User: The target is a type II toxin-antitoxin system RelE/ParE family toxin from Vibrionaceae: MAQPEILYTETCYNTIDDRINYFSQWNDENAVIERMEVLINRFENNVSDNPEIYSRCRELSEFGITDIRQFSADGFRVLYEYNETLNKITVLLLLSDKQDLQKTLVDYCLIYK

The starting antibody Fv, numbered sequentially along each chain, is: VH: QVQLQESGPGLVKPSETLSLTCTVSGFSISDYPLHWVRQAPGKGLEWLGVIKGSRSTYYNTPFTSRLTISVDTSKNQFSLKLSSVTAADTAVYYCARQLDFALDHWGQGTLVTVSS VL: EIVLTQSPDFQSVTPKEKVTITCRASQSIKLWLHWYQQKPDQSPKLLIKHATSLESGIPSRFSGSGSGTDFTLTINSLEAEDAATYYCQQSRSERWTFGQGTKLEIK

The predicted pose of the binder on its target:
């Protein structure tokens, strides 16, 4: 079975940078970066086997946006979409559990696709 | 300790497939992204690609049609295959481990010469 | 593609001098710039990660600075063993790239 292509948006990279910068105020920066790498590797491992393994993001579904899925682990959420026709995963953003999704979308001026 | 060692034929004929194996010790290959990098004689480093979580691969754009990176977790090895080689593929090939989004350990490198 | 341009390509230096090598990225790579040292006939060795963080076991005479697009590797008191080629490398994008290299020779 062909592996899906996994692509990260510029916005997603910016949200990762933001969380590293935020947590590095109270934690060793290398430890924060390592924690992020572990999270990303888990996400990619699981979605490579089954791109639709994780549930749709409930907050976005309530607004009628039903094609965005969410992986949650270690106090973080990773939002992504899967295009079955292209066999492509697009990773949209990374948040901590304590961040408000609506506020974060406004702050990053996100285009969901 | 953490070690990576490349192995494979040092001579490959044009149009054939270059095949290398990296044998790893001191860590499990499923726990770290693993990369291939090459260096033509007298030239700089060229990133070839990565395999993450033993499954997800990303290849440098010029190599997307010719490069395959794969793993054998039972042997703690990962491999590179580069098809349809030419003299331009003559290089020292390195395998390397990713930690903290940098390449913290490298193999010793193996020279592969593409020649008739 | 993110292009990394190093300067200079080559530098002949005297021991004990301060050496500065620059790396400029074609677009912002934030902190995702790393420096490697490669001595003749050896594998590359990670010196500095994330622009400024010295890798364990690397002498304190090495330091890195910069963020965004402009980065600098500094060797504060060059030693003979530092004769090598130095590469910057970015991991901000999924397609990783290296600079073209800077070769340091000892006079």
């Amino acid at each position: 079975m062909a592996q899906p292509e996994i692509l990260y948006t510029e916005t997603c990279y910016n949200t990762i940078d933001d969380r590293i910068n935020y947590f590095s105020q109270w934690n060793d920066e290398n430890a924060v970066i390592e924690r992020m790498e572990v999270l990303i590797n888990r996400f990619e491992n699981n979605v490579s086997d089954n791109p639709e393994i994780y549930s749709r993001c409930r907050e976005l579904s309530e607004f009628g946006i039903t094609d965005i899925r969410q992986f949650s682990a270690d106090g973080f959420r990773v939002l992504y979409e899967y295009n079955e026709t292209l066999n492509k995963i697009t990773v949209l953003l990374l948040l901590s559990d304590k961040q408000d999704l609506q506020k974060t979308l406004v702050d990053y001026c996100l285009i969901y696709k | 300790q953490v070690q990576l060692q490349e192995s494979g034929p040092g001579l490959v004929k044009p149009s054939e497939t270059l095949s290398l194996t990296c044998t790893v010790s001191g860590f499990s290959i499923s726990d770290y992204p693993l990369h291939w990098v090459r260096q033509a004689p007298g030239k700089g480093l060229e990133w070839l690609g990565v395999i993450k979580g033993s499954r997800s691969t990303y290849y440098n754009t010029p190599f997307t049609s010719r490069l395959t990176i794969s793993v054998d977790t039972s042997k703690n090895q990962f491999s590179l295959k580069l098809s349809s080689v030419t003299a331009a593929d003559t290089a020292v090939y390195y395998c390397a481990r990713q930690l903290d989004f940098a390449l913290d350990h490298w193999g010793q490198g193996t020279l592969v010469t593409v020649s008739s | 593609e993110i292009v990394l341009t190093q300067s200079p390509d080559f530098q002949s230096v005297t021991p004990k001098e301060k050496v500065t090598i620059t790396c400029r990225a074609s677009q912002s790579i934030k902190l995702w710039l790393h420096w490697y040292q490669q001595k003749p006939d050896q594998s590359p060795k990670l010196l500095i990660k994330h622009a400024t963080s010295l890798e364990s076991g690397i002498p304190s005479r090495f330091s890195g600075s910069g963020s965004g697009t402009d980065f600098t590797l500094t060797i504060n008191s060059l030693e003979a063993e530092d004769a090598a080629t130095y590469y910057c490398q970015q991991s901000r994008s999924e397609r990783w790239t290296f600079g073209q290299g800077t070769k340091l020779e000892i006079k």

Reply: All structures and changes in binding discussed here are predictions, not measurements.

User: What does VH R55T do?

Reply: Predicted affinity falls with R55T. VH Arg55, in CDR-H2, lies against target Asp49 and forms a salt bridge with it. Threonine cannot supply that charge, but the variant has no reliable modelled pose, so the cause is uncertain.

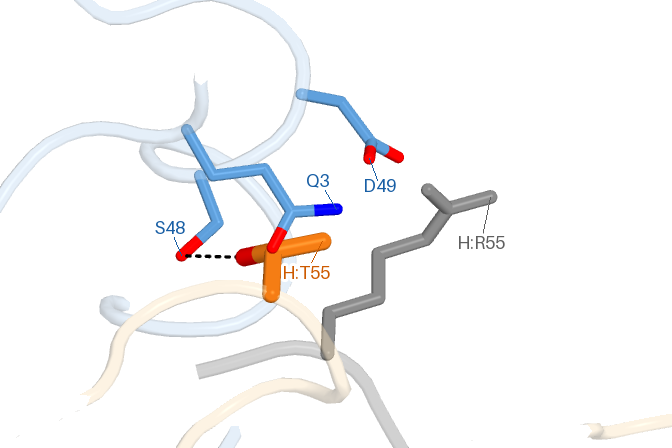
VH R55T near target Gln3, Ser48 and Asp49, with the old side chain gray, the new one orange and target residues blue. Only one of the repeated predictions is pictured each time, with dashes for its possible hydrogen bonds; the text follows the consensus of the predictions, so the two can differ.

User: What about VL R92K?

Reply: R92K scores below the starting design. VL Arg92, in CDR-L3, makes salt bridges with target Glu10 and Asp17, rests on Tyr13 and hydrogen-bonds to Asn14. The lysine variant cannot be placed confidently. Since the charge is preserved, arginine's broad, branched tip probably matters.

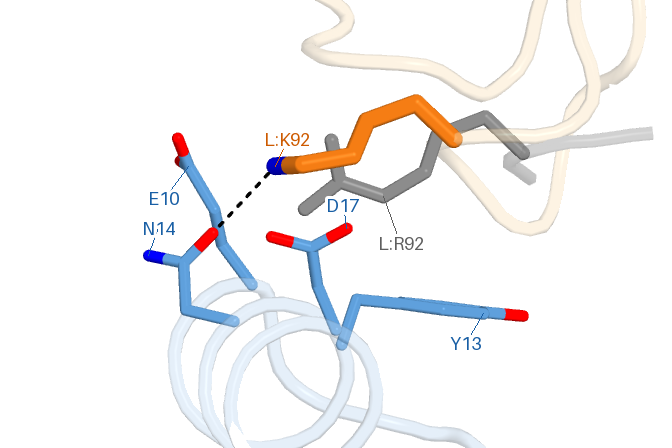
VL R92K beside target Glu10, Tyr13, Asn14 and Asp17.

User: And VL E94Q?

Reply: Predicted affinity rises sharply, and the E94Q variant becomes the working design. VL Glu94 only packs against target Leu7. Glutamine keeps that contact, packs against Tyr8 and hydrogen-bonds to the target backbone at Ile6 and Tyr8, while its own backbone bonds to Tyr13. VH Ser56 loses its bond to target Ser48. Unlike glutamate, an amide can both donate and accept hydrogen bonds, which likely suits this strand.

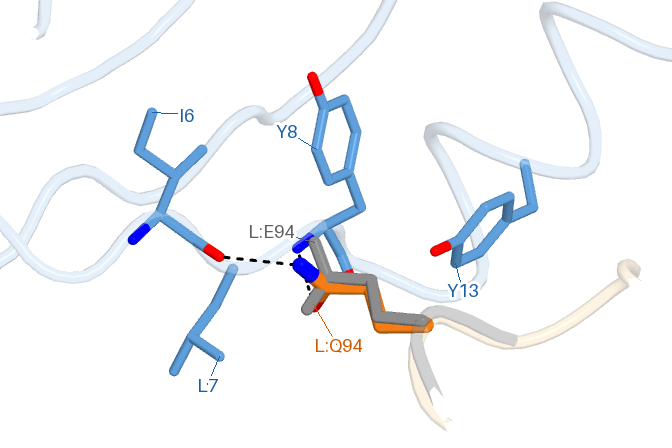
VL E94Q with target Ile6, Leu7, Tyr8 and Tyr13.

User: How does VH R55Y compare?

Reply: R55Y leaves predicted affinity about level and is not kept. VH Arg55 contacts target Gln3 and pairs with Asp49, whereas tyrosine lies against Gln3 and Ser48. The salt bridge therefore seems replaceable.

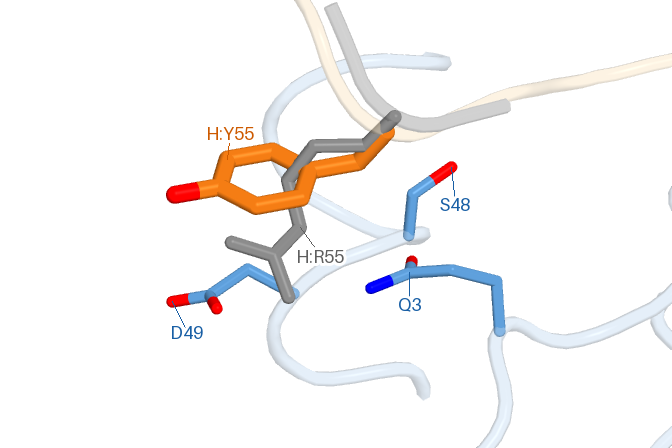
VH R55Y near target Gln3, Ser48 and Asp49.

User: What happens with VH L99N and VL S93V together?

Reply: The pair scores far below the working design. VH Leu99 only grazes target Glu37, as VL Ser93 does target Tyr13, and the variant yields no dependable pose. Such faint contacts do not explain the drop, and neither mutation can be singled out.

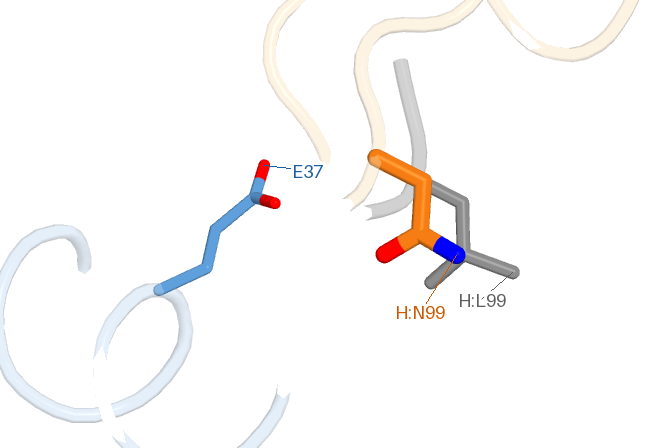
VH L99N beside target Glu37.

User: What is the effect of VL W32M?

Reply: The predicted effect of W32M is strongly negative. VL Trp32, in CDR-L1, covers target Ile20 and Ile33 and hydrogen-bonds to Asp17. Methionine's placement is unresolved, but it has neither the flat ring nor the NH donor, so hydrophobicity alone appears insufficient.

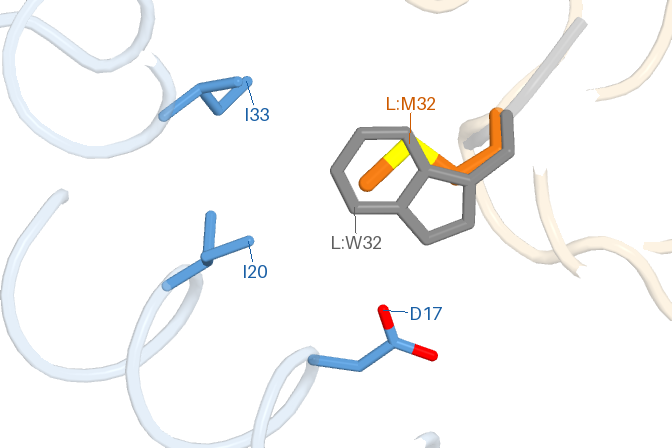
VL W32M with target Asp17, Ile20 and Ile33.

User: How does VL Q94S fare?

Reply: Predicted affinity is much lower with Q94S. Serine keeps the backbone bond to target Tyr13 but loses glutamine's contacts with Ile6, Leu7 and Tyr8, presumably because it is too short to reach the strand. Nearby, target Asp17 gains packing from VL Trp32 but loses its salt bridge to VL Lys30.

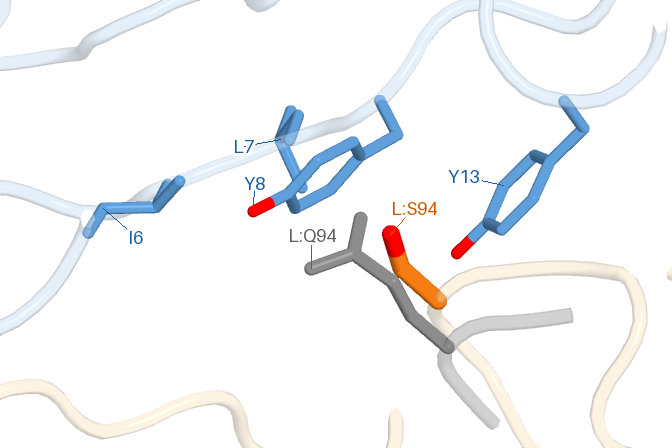
VL Q94S alongside target Ile6, Leu7, Tyr8 and Tyr13.

User: And VH D100K?

Reply: With D100K, predicted affinity falls steeply. VH Asp100, in CDR-H3, sits near the like charges of target Glu34 and Glu37, and its backbone bonds to Glu37. Lysine looks complementary, yet no trustworthy pose emerges. Its long side chain may not fit here.

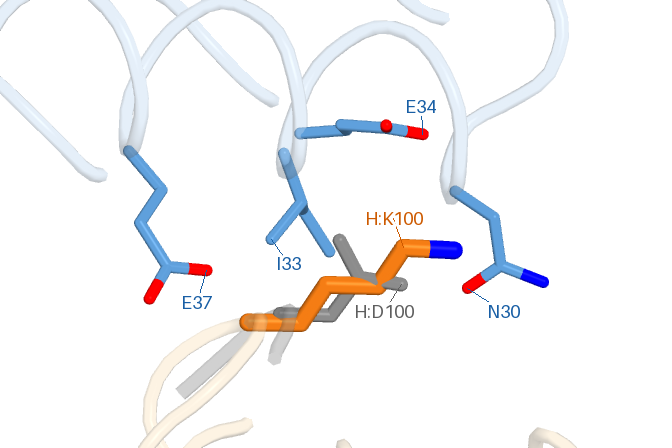
VH D100K near target Asn30, Ile33, Glu34 and Glu37.

User: What does VH D31N do?

Reply: D31N scores about the same as the working design, which stays unchanged. VH Asp31, in CDR-H1, merely brushes target Asn41, and asparagine makes no lasting contact, suggesting a peripheral position.

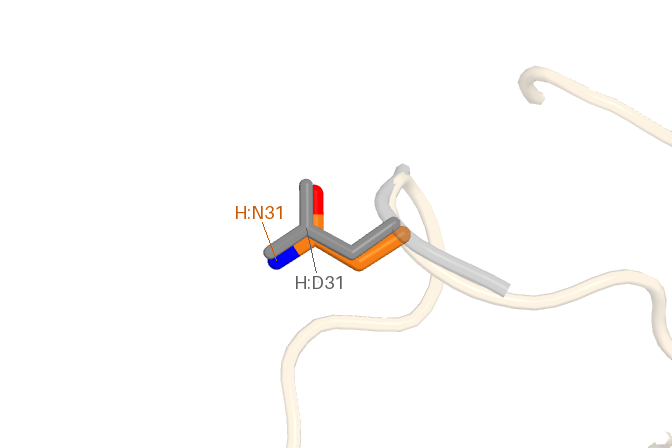
VH D31N, with no target residue close enough to draw.

User: What about VL K30R with VL S93T?

Reply: Their combined predicted effect is negative. VL Arg30 retains lysine's packing and salt bridge with target Asp17 and adds a bridge to Asp18. VL Thr93 packs against target Tyr13, which serine hardly reaches, while VL Gln94 loses its packing against target Leu7. These contacts do not clearly explain the result or assign it to either mutation.

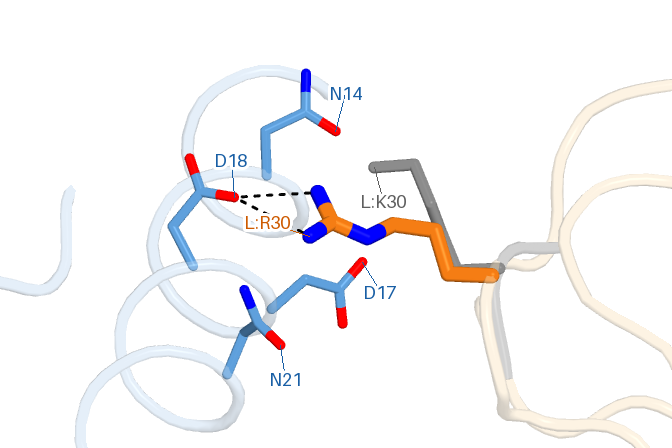
VL K30R with target Asn14, Asp17, Asp18 and Asn21.

User: How does VH K52N compare?

Reply: Predicted affinity is higher, so K52N joins the working design. The salt bridge from VH Lys52 to target Glu44 becomes a hydrogen bond from asparagine. VH Ser54 gains packing and a backbone bond with target Asn45, and VH Phe101 gains packing against target Ile40. The shorter side chain may let CDR-H2 settle against this helix.

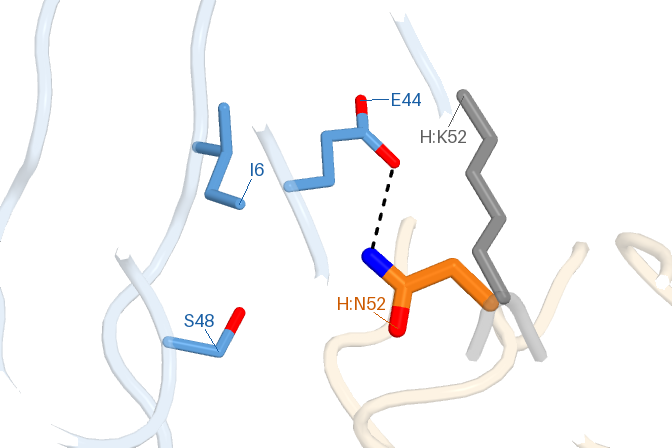
VH K52N beside target Ile6, Glu44 and Ser48.

User: What happens with VH R55S plus VH D100M?

Reply: Predicted affinity is far lower for this pair. In the working design, VH Arg55 leans on target Gln3, while VH Asp100 packs against target Glu34 and bonds through its backbone to Glu37. The variant has no convincing pose. Methionine, like lysine, could be too long at VH position 100, but the mutations' effects cannot be separated.

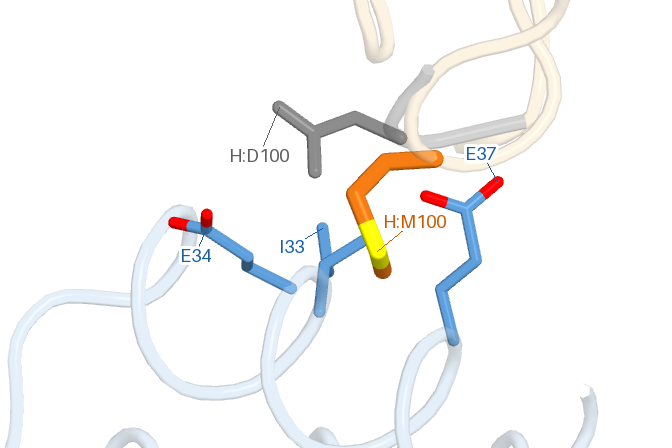
VH D100M laid onto the earlier design's pose, with target Ile33, Glu34 and Glu37.

User: And VH D100S?

Reply: D100S scores above the working design and is carried forward. Serine preserves aspartate's backbone bond to target Glu37, removes the like charge and hydrogen-bonds to Asn30 and Glu34. A small, neutral, polar residue seems to suit this acidic patch. Elsewhere, VH Arg55 gains packing against target Asp49, while VH Ser54 loses its contacts with target Asn45 and VH Tyr58 its packing against target Leu7.

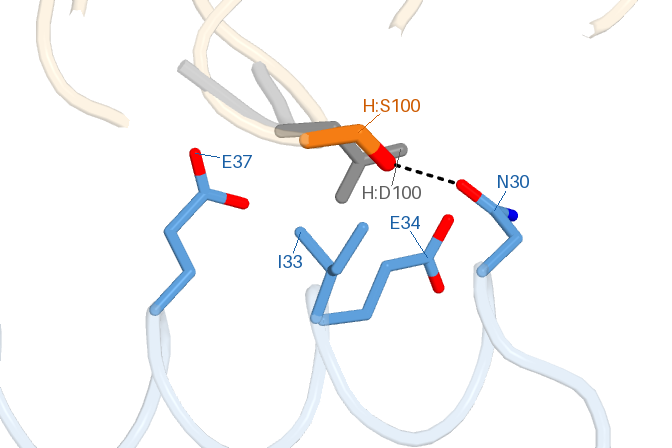
VH D100S near target Asn30, Ile33, Glu34 and Glu37.

User: What do VH P33F and VH R55G do together?

Reply: Predicted affinity rises, and both mutations enter the working design. VH Pro33 contacts only target Asn41, whereas phenylalanine spreads across Ile40, Asn41 and Glu44. VH Gly55 just skims target Gln3, giving up arginine's backbone bond to it, packing against Ser48 and Asp49, and salt bridge.

Hydrogen bonds also rearrange: VH Ser30, Asn52 and Ser54 gain bonds to target Asn45, Ser48 and Gln3, respectively, while VH Asn52 and Ser56 lose theirs to target Asn41 and Glu44. The ring's wider coverage or glycine's flexibility could help, but neither mutation is tested alone.

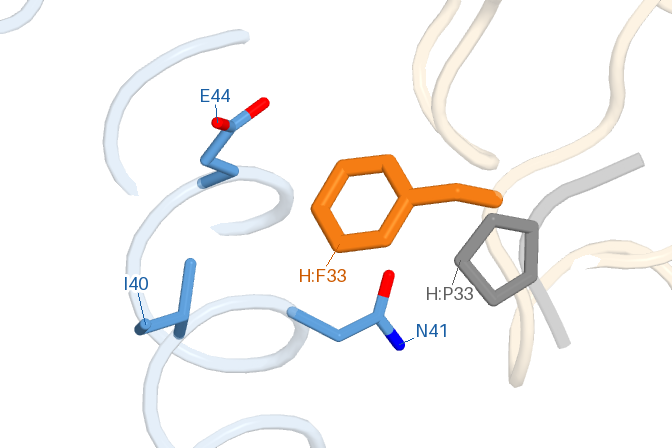
VH P33F with target Ile40, Asn41 and Glu44.

User: What is the effect of VH Q98K?

Reply: Q98K has a large negative predicted effect. VH Gln98 hydrogen-bonds to target Glu37, and the lysine variant cannot be positioned reliably. The amide's fit may matter more than an opposite charge.

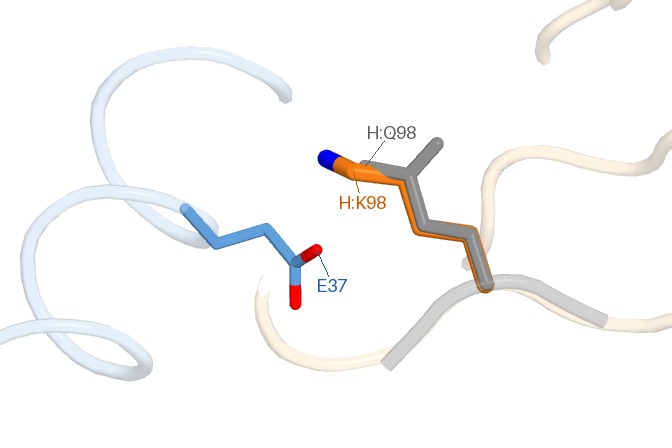
VH Q98K laid onto the earlier design's pose, with target Glu37.

User: How about VH S54N with VH F101L?

Reply: This variant scores far below the working design. VH Asn54 keeps most of serine's contacts with target Gln3 and Asn45, but its backbone bond to Asn45 disappears, as does that of VH Ser30. VH Asn52 switches from target Glu44 and Ser48 to Asn41 and Asn45, and VH Ser56 bonds to target Glu44. VH Leu101 retains phenylalanine's contacts with target Ile33 and Glu37. The shifted bonds or leucine's smaller surface might be responsible, though neither is isolated.

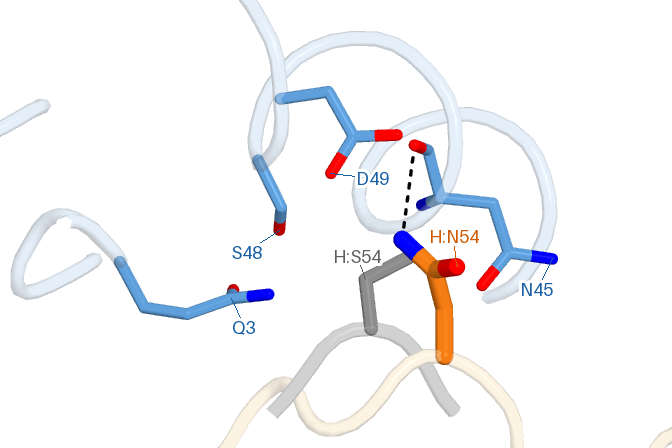
VH S54N beside target Gln3, Asn45, Ser48 and Asp49.

User: Which design is best overall?

Reply: The design carrying VH P33F, K52N, R55G and D100S with VL E94Q has far higher predicted affinity than the start, and a confidently modelled interface.

Its sequence is: VH: QVQLQESGPGLVKPSETLSLTCTVSGFSISDYFLHWVRQAPGKGLEWLGVINGSGSTYYNTPFTSRLTISVDTSKNQFSLKLSSVTAADTAVYYCARQLSFALDHWGQGTLVTVSS VL: EIVLTQSPDFQSVTPKEKVTITCRASQSIKLWLHWYQQKPDQSPKLLIKHATSLESGIPSRFSGSGSGTDFTLTINSLEAEDAATYYCQQSRSQRWTFGQGTKLEIK

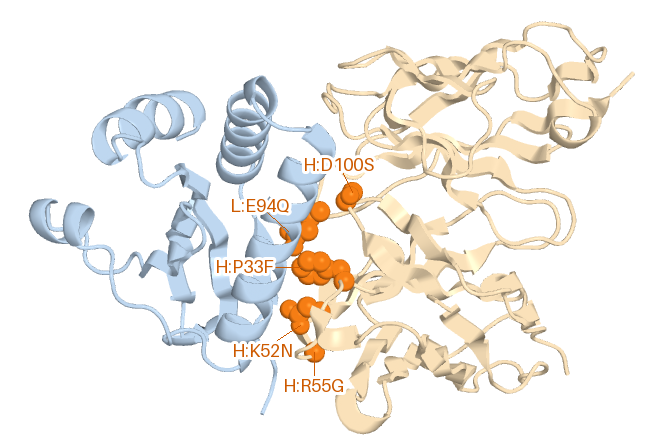
The whole final complex, with the target pale blue, the binder pale orange and side chains that differ from the start as orange spheres.

User: What does this target want from a binder?

Reply: In VL, the predictions favor glutamine at 94, an amide long enough to reach the backbone of target Ile6 and Tyr8. They also favor arginine at VL 92, spanning target Glu10 and Asp17, and tryptophan at VL 32, covering target Ile20 and Ile33 while bonding to Asp17.

In VH, they favor neutral hydrogen-bonding residues facing the acidic helix: Asn52, Gln98 and Ser100, opposite target Glu44, Glu37 and Glu34. VH Phe33 and Phe101 add aromatic packing, though the evidence for each comes from paired mutations. VH 55 need not keep its salt bridge.

The predictions argue against lysine at VH 52, 98 or 100 despite the nearby glutamates, and against threonine at VH 55, methionine at VL 32, lysine at VL 92, and glutamate or serine at VL 94. On this surface, size and hydrogen-bond geometry appear to be better guides than charge alone.